The starting design was a nanobody set against a peptidase inhibitor I78 family protein from Celeribacter.

Target sequence: MLSLSACKENAPNVTENTPPAEETCAAALITPLIGEPQSALDALMVPEPLRIILPGMTVTMDHRPERTNIEVDDTGRISRVWCG

Starting nanobody: QVQLQESGGGLVAAGGSLRLSCAASGNTFNIYLMGWYRQAPGKERELVASIRTDGGTNYADSVKGRFTISRDNAKNTVYLAMASLKPEDTAVYYCAAVSAEPLPIPGTGLDIKYYWGQGTQVTVSS

Structure prediction before any mutation:
Amino acid sequence: MLSLSACKENAPNVTENTPPAEETCAAALITPLIGEPQSALDALMVPEPLRIILPGMTVTMDHRPERTNIEVDDTGRISRVWCG
Amino acid sequence: QVQLQESGGGLVAAGGSLRLSCAASGNTFNIYLMGWYRQAPGKERELVASIRTDGGTNYADSVKGRFTISRDNAKNTVYLAMASLKPEDTAVYYCAAVSAEPLPIPGTGLDIKYYWGQGTQVTVSS
């Protein structure tokens, strides 16, 4: 009968073999617009799901790697973009 | 939840004019942008013109000076007046509306939703 130890080789290798998700949303479309007015987004078809975060709003702990998040500062300009 | 009804497409000779209409109905309270996009065969859908509820407009470079977007007195209807039409303007024209909807936890951002009409064909013969 084979040892149960031989059946455990997958757990650490699965973590190391899973590439990190660098770009799981449309953030790269928005990065060149950082500093531009929020209205610069009107010409784009930014894929859903898409969230806009206005001044004074807080970011929830719900993480959705496919969601594009666009933060707008108190001057009305795009200040930050990320996937989550 | 938002329905868009387009009208006004058709066949027109080059140099001619056409006016598209789009009426939004349903839960229109959160709509902040309406506009027109077009898609020709084998090409990606592109913005033609958009208008914000505050009156701000945006036009593709290819239509500036020839097309005019307007909004009718808060009835959630937008128009695209197209003049000096060229064969290159031949496409399916889609009305679009964009809403900014509150997330379930208040104060944590606005969920952006796109709504599309069924499309209306515009054909410009040479």
């Amino acid at each position: 009968m084979l040892s149960l130890s031989a059946c455990k080789e997958n757990a650490p290798n699965v973590t190391e073999n899973t590439p990190p998700a660098e770009e799981t949303c449309a953030a790269a479309l928005i990065t060149p617009l950082i500093g531009e007015p929020q209205s610069a987004l009107d010409a784009l078809m930014v894929p859903e799901p898409l969230r806009i975060i206005l001044p004074g709003m807080t970011v929830t702990m719900d993480h959705r790697p496919e969601r594009t998040n666009i933060e707008v500062d108190d001057t009305g300009r795009i200040s930050r973009v990320w996937c989550g | 939840q938002v329905q868009l009804q387009e009208s006004g497409g058709g066949l027109v000779a080059a140099g001619g004019s056409l006016r598209l209409s789009c009426a939004a109905s349903g839960n229109t309270f959160n709509i902040y942008l309406m506009g027109w996009y077009r898609q020709a065969p084998g090409k990606e859908r592109e913005l033609v013109a958009s208008i914000r509820t505050d009156g701000g407009t945006n036009y593709a470079d290819s239509v500036k000076g020839r097309f005019t977007i307007s909004r009718d007195n808060a009835k959630n209807t937008v128009y695209l007046a197209m003049a000096s039409l060229k064969p290159e303007d031949t496409a399916v024209y889609y009305c679009a509306a964009v809403s900014a909807e509150p997330l379930p936890i208040p104060g944590t951002g606005l969920d952006i939703k796109y709504y599309w009409g069924q499309g209306t064909q515009v054909t410009v013969s040479s």

All structures and binding effects here were computed, and none was measured. Numbering runs sequentially along each chain and follows no antibody scheme.

The nanobody's CDR3 lay along a target strand, with Leu110 and Ile112 hydrogen-bonding backbone to backbone with the target's Ile52 and Leu50. Nanobody Tyr114 met the adjoining loop, framework residues surrounded target Met45, and Arg52 of CDR2 formed a salt bridge with target Asp42. Each variant was made from the incumbent, the best design so far, and compared with it.

The L110W variant was predicted to bind less strongly than the incumbent. Leu110 had rested against the target's Leu54 and Met57, and with tryptophan the complex could not be modelled reliably. The larger ring may not have fitted.

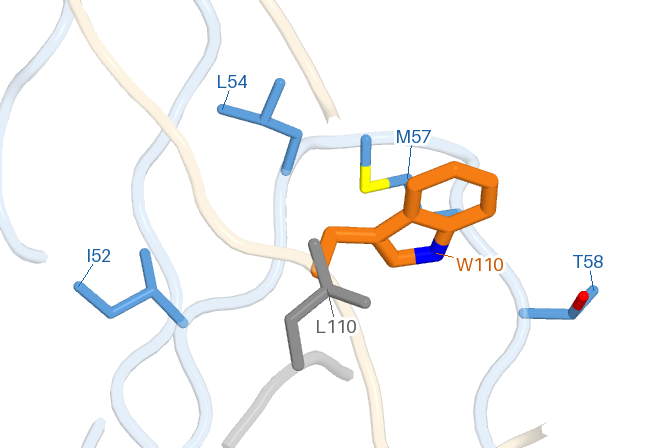
L110W beside target Ile52, Leu54, Met57 and Thr58, with the old side chain gray, the new one orange and the target blue. The close-ups each come from a single predicted structure, whose polar contacts are dashed; some don't hold up in repeat predictions, and the text doesn't count them.

With K113N, predicted affinity fell. Lys113 in CDR3 had only grazed target Glu48, and the variant's placement was uncertain. A lost charge attraction is possible, but so faint a contact explains little.

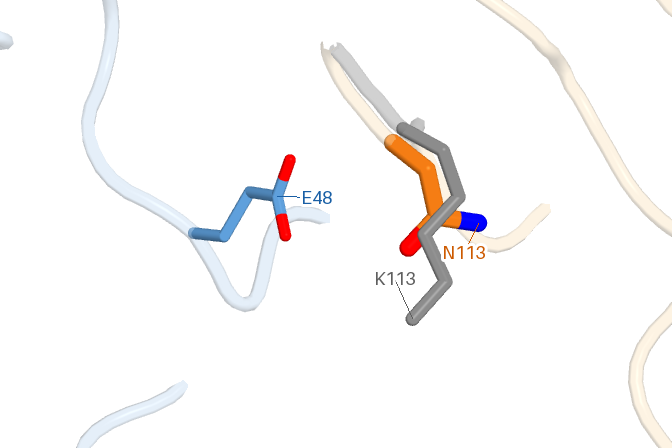
K113N beside target Glu48.

L33Y made modelled binding weaker. Leu33 in CDR1 had lain against target Asp42. No dependable binding arrangement emerged with tyrosine, whose bulk perhaps disturbed that neighbourhood.

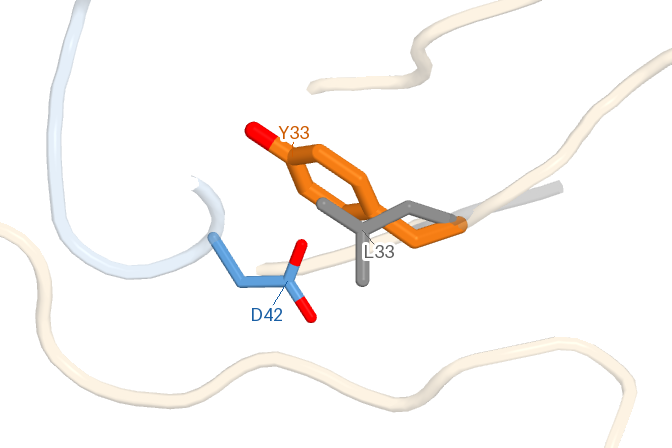
L33Y near target Asp42, with the variant laid onto the earlier design's pose.

For V98K with I105F, the computed result was far better, and this variant became the incumbent. Val98, at the base of CDR3, had made no lasting contact. Lys98 hydrogen-bonded to the backbone of target Leu41, Asp42 and Leu44 and lay against Met45. Carbonyls exposed at the end of a helix make good partners for a positive side chain. Phe105 touched target Thr60 as isoleucine had, and nanobody Tyr114 gained contact with target Val46. The lysine looked the likelier source of the gain, though the edits came together.

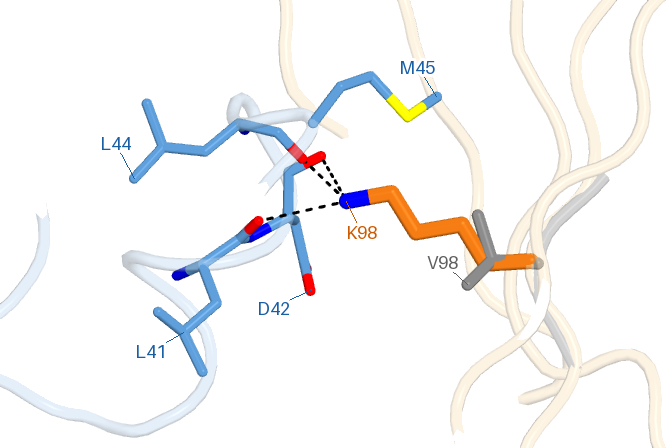
V98K among target Leu41, Asp42, Leu44 and Met45.

Y114R was expected to leave the nanobody far less able to bind. Arginine kept tyrosine's hydrogen bonds to target Val46 and Glu48 but lost its close fit against them, and nanobody Lys98 came away from target Met45. New hydrogen bonds elsewhere in CDR3 did not compensate, suggesting that the ring's broad surface mattered.

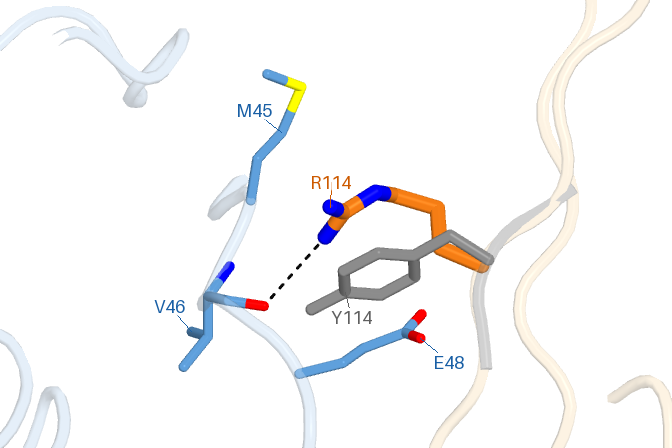
Y114R near target Met45, Val46 and Glu48, with the old binder laid onto the new pose.

The D54S variant bound about as strongly as the incumbent in the prediction, and was not kept. Neither side chain at this CDR2 position engaged the target consistently.

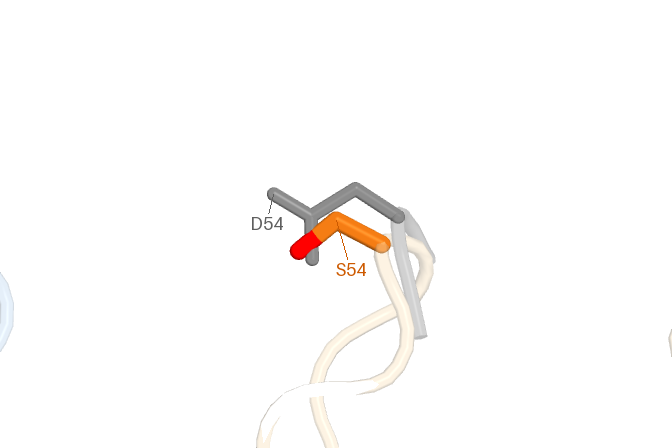
D54S, with no target residue close enough to be drawn.

T108Y left predicted affinity about level, so the incumbent stayed. Thr108 in CDR3 had made a backbone hydrogen bond with target Thr58 and touched Thr60. Tyrosine lost the bond but spread across Thr58, Val59 and Thr60, apparently an even trade.

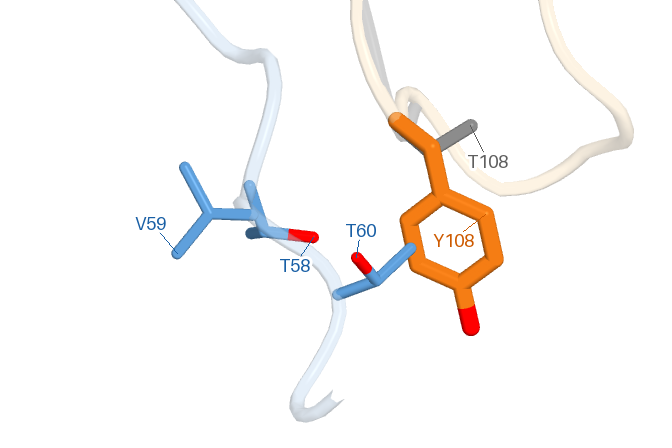
T108Y beside target Thr58, Val59 and Thr60.

K98R with F105I made little difference to modelled binding, and neither edit was retained. Arg98 reproduced lysine's hydrogen bonds to the target backbone, leaning on Asp42 instead of Met45, while Ile105 only brushed target Thr60. The advantage thus survived a return to the original isoleucine, pointing to a long, positive side chain at 98 as its source.

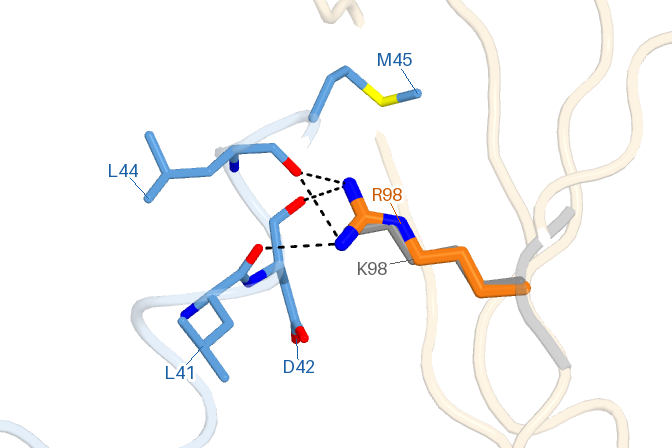
K98R among target Leu41, Asp42, Leu44 and Met45.

The computed outcome for G107D with L110N was worse. In CDR3, Asp107 exchanged glycine's hydrogen bonds with target Thr58 for bonds with Thr60 and a salt bridge to Arg51, but came close to the like-charged Asp62. Asn110 kept the backbone bond to target Ile52 while losing Leu54 and Met57. Either charge repulsion or lost hydrophobic contact could have outweighed the new bonds.

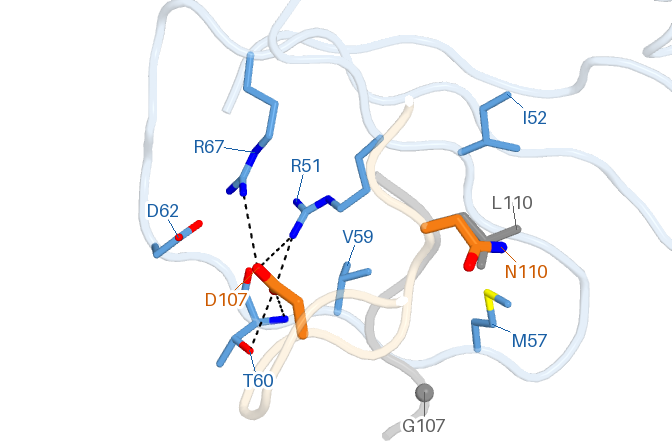
L110N and G107D with target Arg51, Ile52, Met57, Val59, Thr60, Asp62 and Arg67.

N58D with I112L was predicted to leave the nanobody a much poorer binder. Position 58 in CDR2 still only skimmed target Ala43, and Leu112 kept isoleucine's backbone bond and its contacts with target Leu50 and Ile52. The contacts did not explain the drop. Isoleucine's branching generally suits strands, and an added acid might be unwelcome near target Asp42, but neither idea was tested alone.

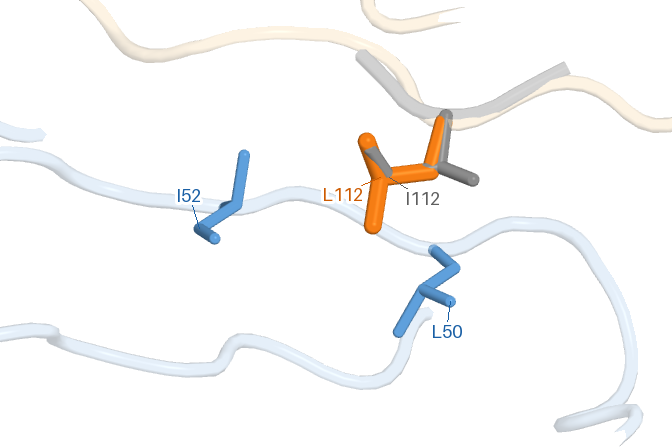
I112L beside target Leu50 and Ile52, with the old binder laid onto the new pose.

The L103G variant was modelled as binding more strongly and became the incumbent. Leu103 had leaned on target Arg51, whereas glycine made no lasting contact. However, nanobody Pro104 now reached target Thr60, and Gly109 formed a backbone hydrogen bond with target Thr58. Removing a side chain probably let CDR3 settle more closely.

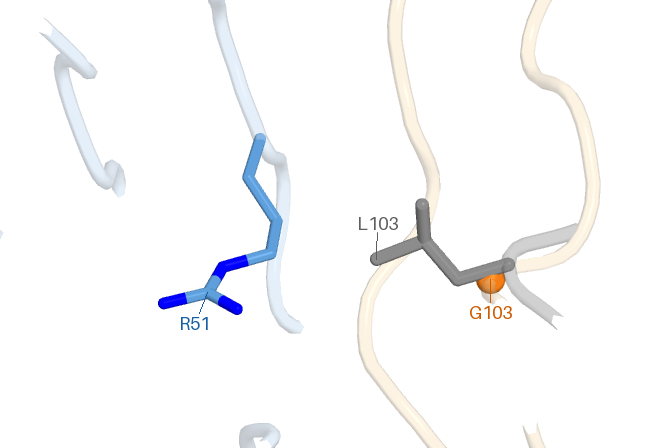
L103G beside target Arg51.

With R52Y, predicted affinity dropped sharply. Nanobody Arg52 had lain against target Asp42 in a salt bridge, and tyrosine offered only a hydrogen bond. A neutral donor seemed a poor substitute for the charge pair.

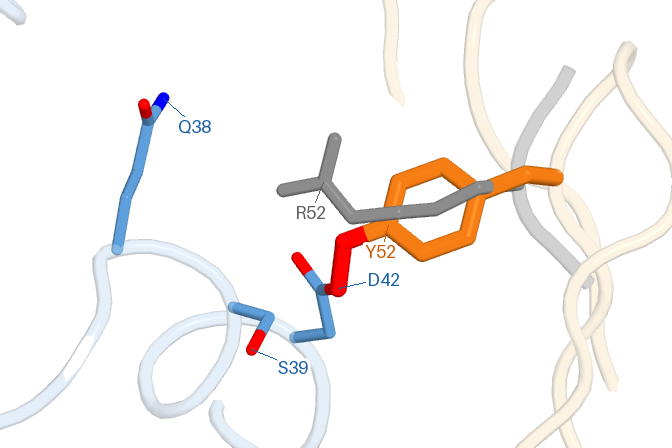
R52Y near target Gln38, Ser39 and Asp42.

N58Y left computed binding essentially unchanged and was not adopted. The nanobody's Asn58 had scarcely met target Ala43, and tyrosine found no stable partner, as might be expected at the rim of an interface.

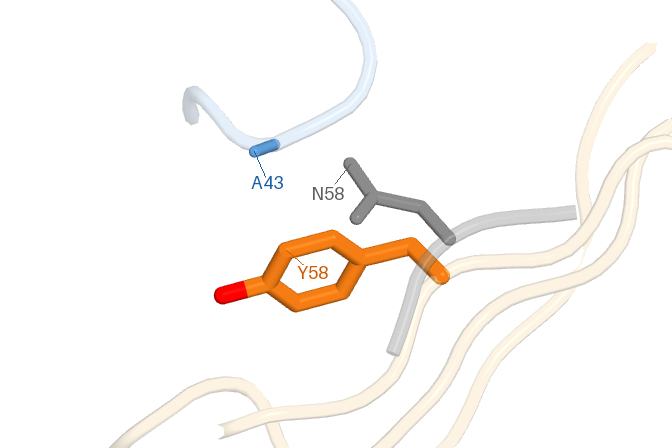
N58Y near target Ala43.

For L33Y with Y114R, the prediction was far worse. Tyr33 stayed against target Asp42 and hydrogen-bonded to its backbone, as did nanobody Tyr37, but nanobody Arg52 lost its snug fit there. Arg114 made hydrogen bonds to the target loop yet again lacked tyrosine's packing with Val46. Each edit had already fared poorly alone, so both may have contributed.

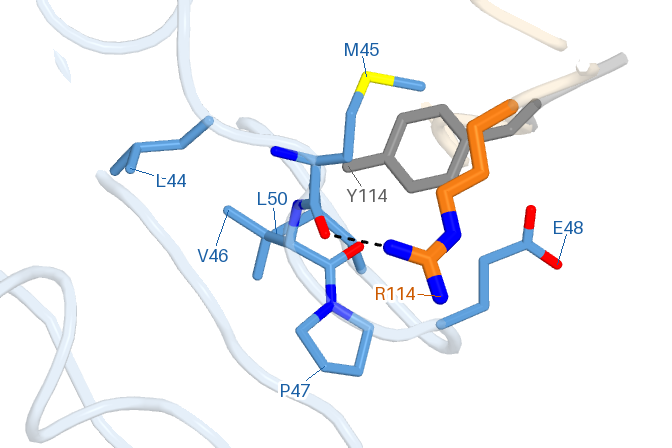
Y114R with target Leu44, Met45, Val46, Pro47, Glu48 and Leu50.

G109S with D111R was expected to make the nanobody less able to bind. In CDR3, Ser109 kept the backbone bond to target Thr58 and added contact with Arg51 and Ile53. Arg111 lost aspartate's slight contact with target Arg51, and nanobody Thr108 left target Thr60. Crowding by serine or repulsion between the arginines could have been responsible.

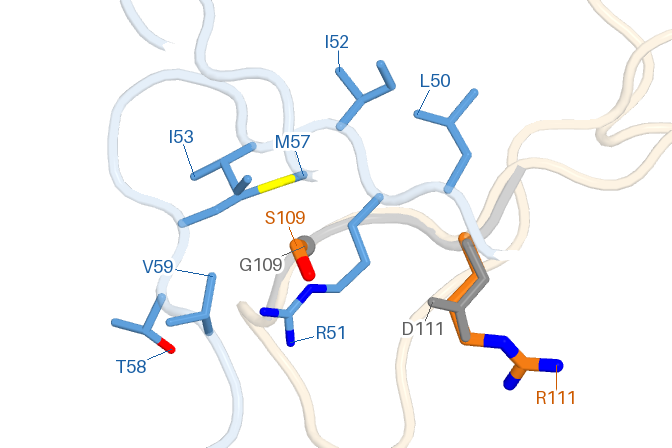
G109S and D111R with target Leu50, Arg51, Ile52, Ile53, Met57, Thr58 and Val59.

The variant carrying G107P and Y114E bound far less strongly in the model. Proline, which has no backbone NH, lost glycine's hydrogen bond with target Thr58. Glu114 kept only the bond from its backbone to target Glu48, giving up the ring's packing and bringing acid near acid. Nanobody Arg52, Lys98 and Phe105 also lost packing, which gains elsewhere evidently failed to offset.

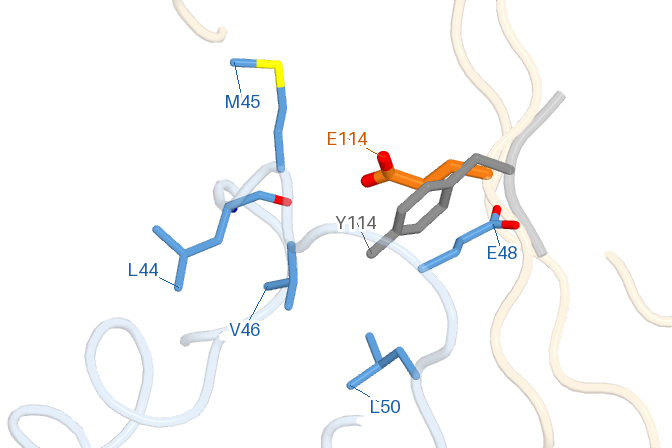
Y114E with target Leu44, Met45, Val46, Glu48 and Leu50.

L110K with I112Q lowered predicted affinity greatly. Both positions kept their backbone bonds to the target strand, but Lys110 lost target Leu54, Gln112 lost its packing with Ile52, and nanobody Thr108 slipped off target Thr60. Strand pairing alone was apparently insufficient when polar side chains faced this hydrophobic patch.

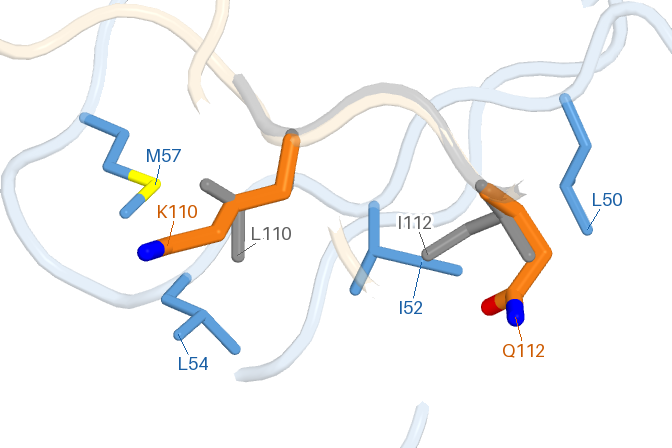
L110K and I112Q with target Leu50, Ile52, Leu54 and Met57.

R52Q with G107Y made modelled binding weaker. Gln52 reduced the salt bridge with target Asp42 to a hydrogen bond, much as tyrosine had. Tyr107 covered target Thr58, Val59 and Thr60 but lost the backbone bond, and nanobody Phe105 lost its contact with Thr60. Either edit could have carried the cost.

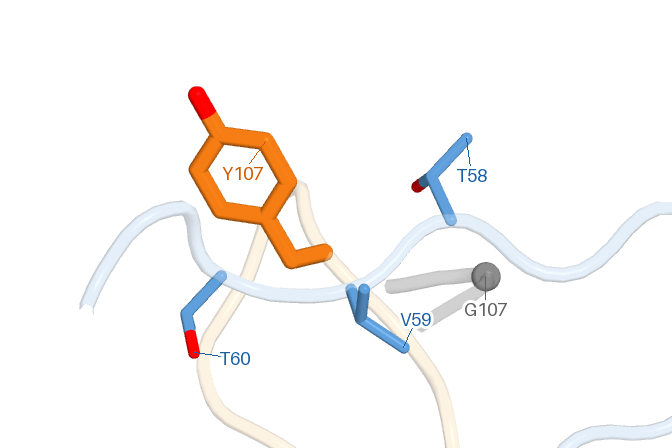
G107Y beside target Thr58, Val59 and Thr60, with the old binder laid onto the new pose.

The best design overall carried V98K, I105F and L103G. It was predicted to bind far better than the start, with a confidently modelled interface.

Final nanobody: QVQLQESGGGLVAAGGSLRLSCAASGNTFNIYLMGWYRQAPGKERELVASIRTDGGTNYADSVKGRFTISRDNAKNTVYLAMASLKPEDTAVYYCAAKSAEPGPFPGTGLDIKYYWGQGTQVTVSS

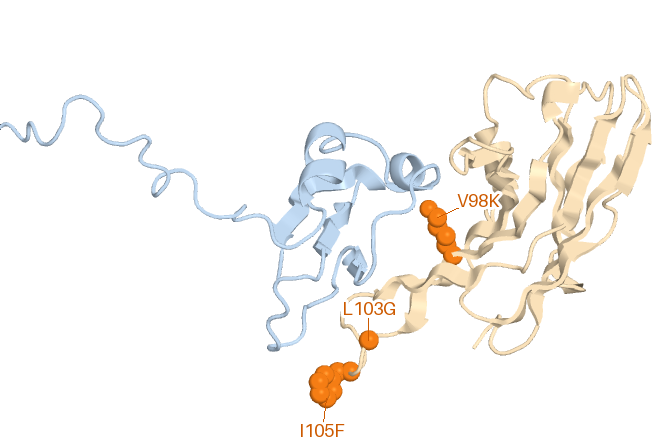
The final complex, with the target pale blue, the nanobody pale orange and side chains that differ from the start as orange spheres.

Around the end of the target's helix, the predictions favored positive charge: lysine or arginine at nanobody position 98 for the backbone of target Leu41, Asp42 and Leu44, and arginine at 52 for the Asp42 side chain. Along the target strand, they favored backbone pairing supported by the nanobody's aliphatic Leu110 and Ile112. Between these sites, its aromatic Tyr114 covered target Met45, Val46 and Glu48, with framework Tyr37 and Trp116 also against Met45. Glycine at 103 appeared to help CDR3 approach the target, where Gly107 and Gly109 bonded to target Thr58. Nanobody positions 54, 58, 105 and 108 tolerated some change.

The predictions argued against extra bulk at 33 or 110, a neutral residue at 52, a charged one at 114 and asparagine in place of Lys113. Polar side chains at 110 and 112, replacements for Gly107 or Gly109, and even leucine at 112 also looked risky, although these were seen only in paired edits.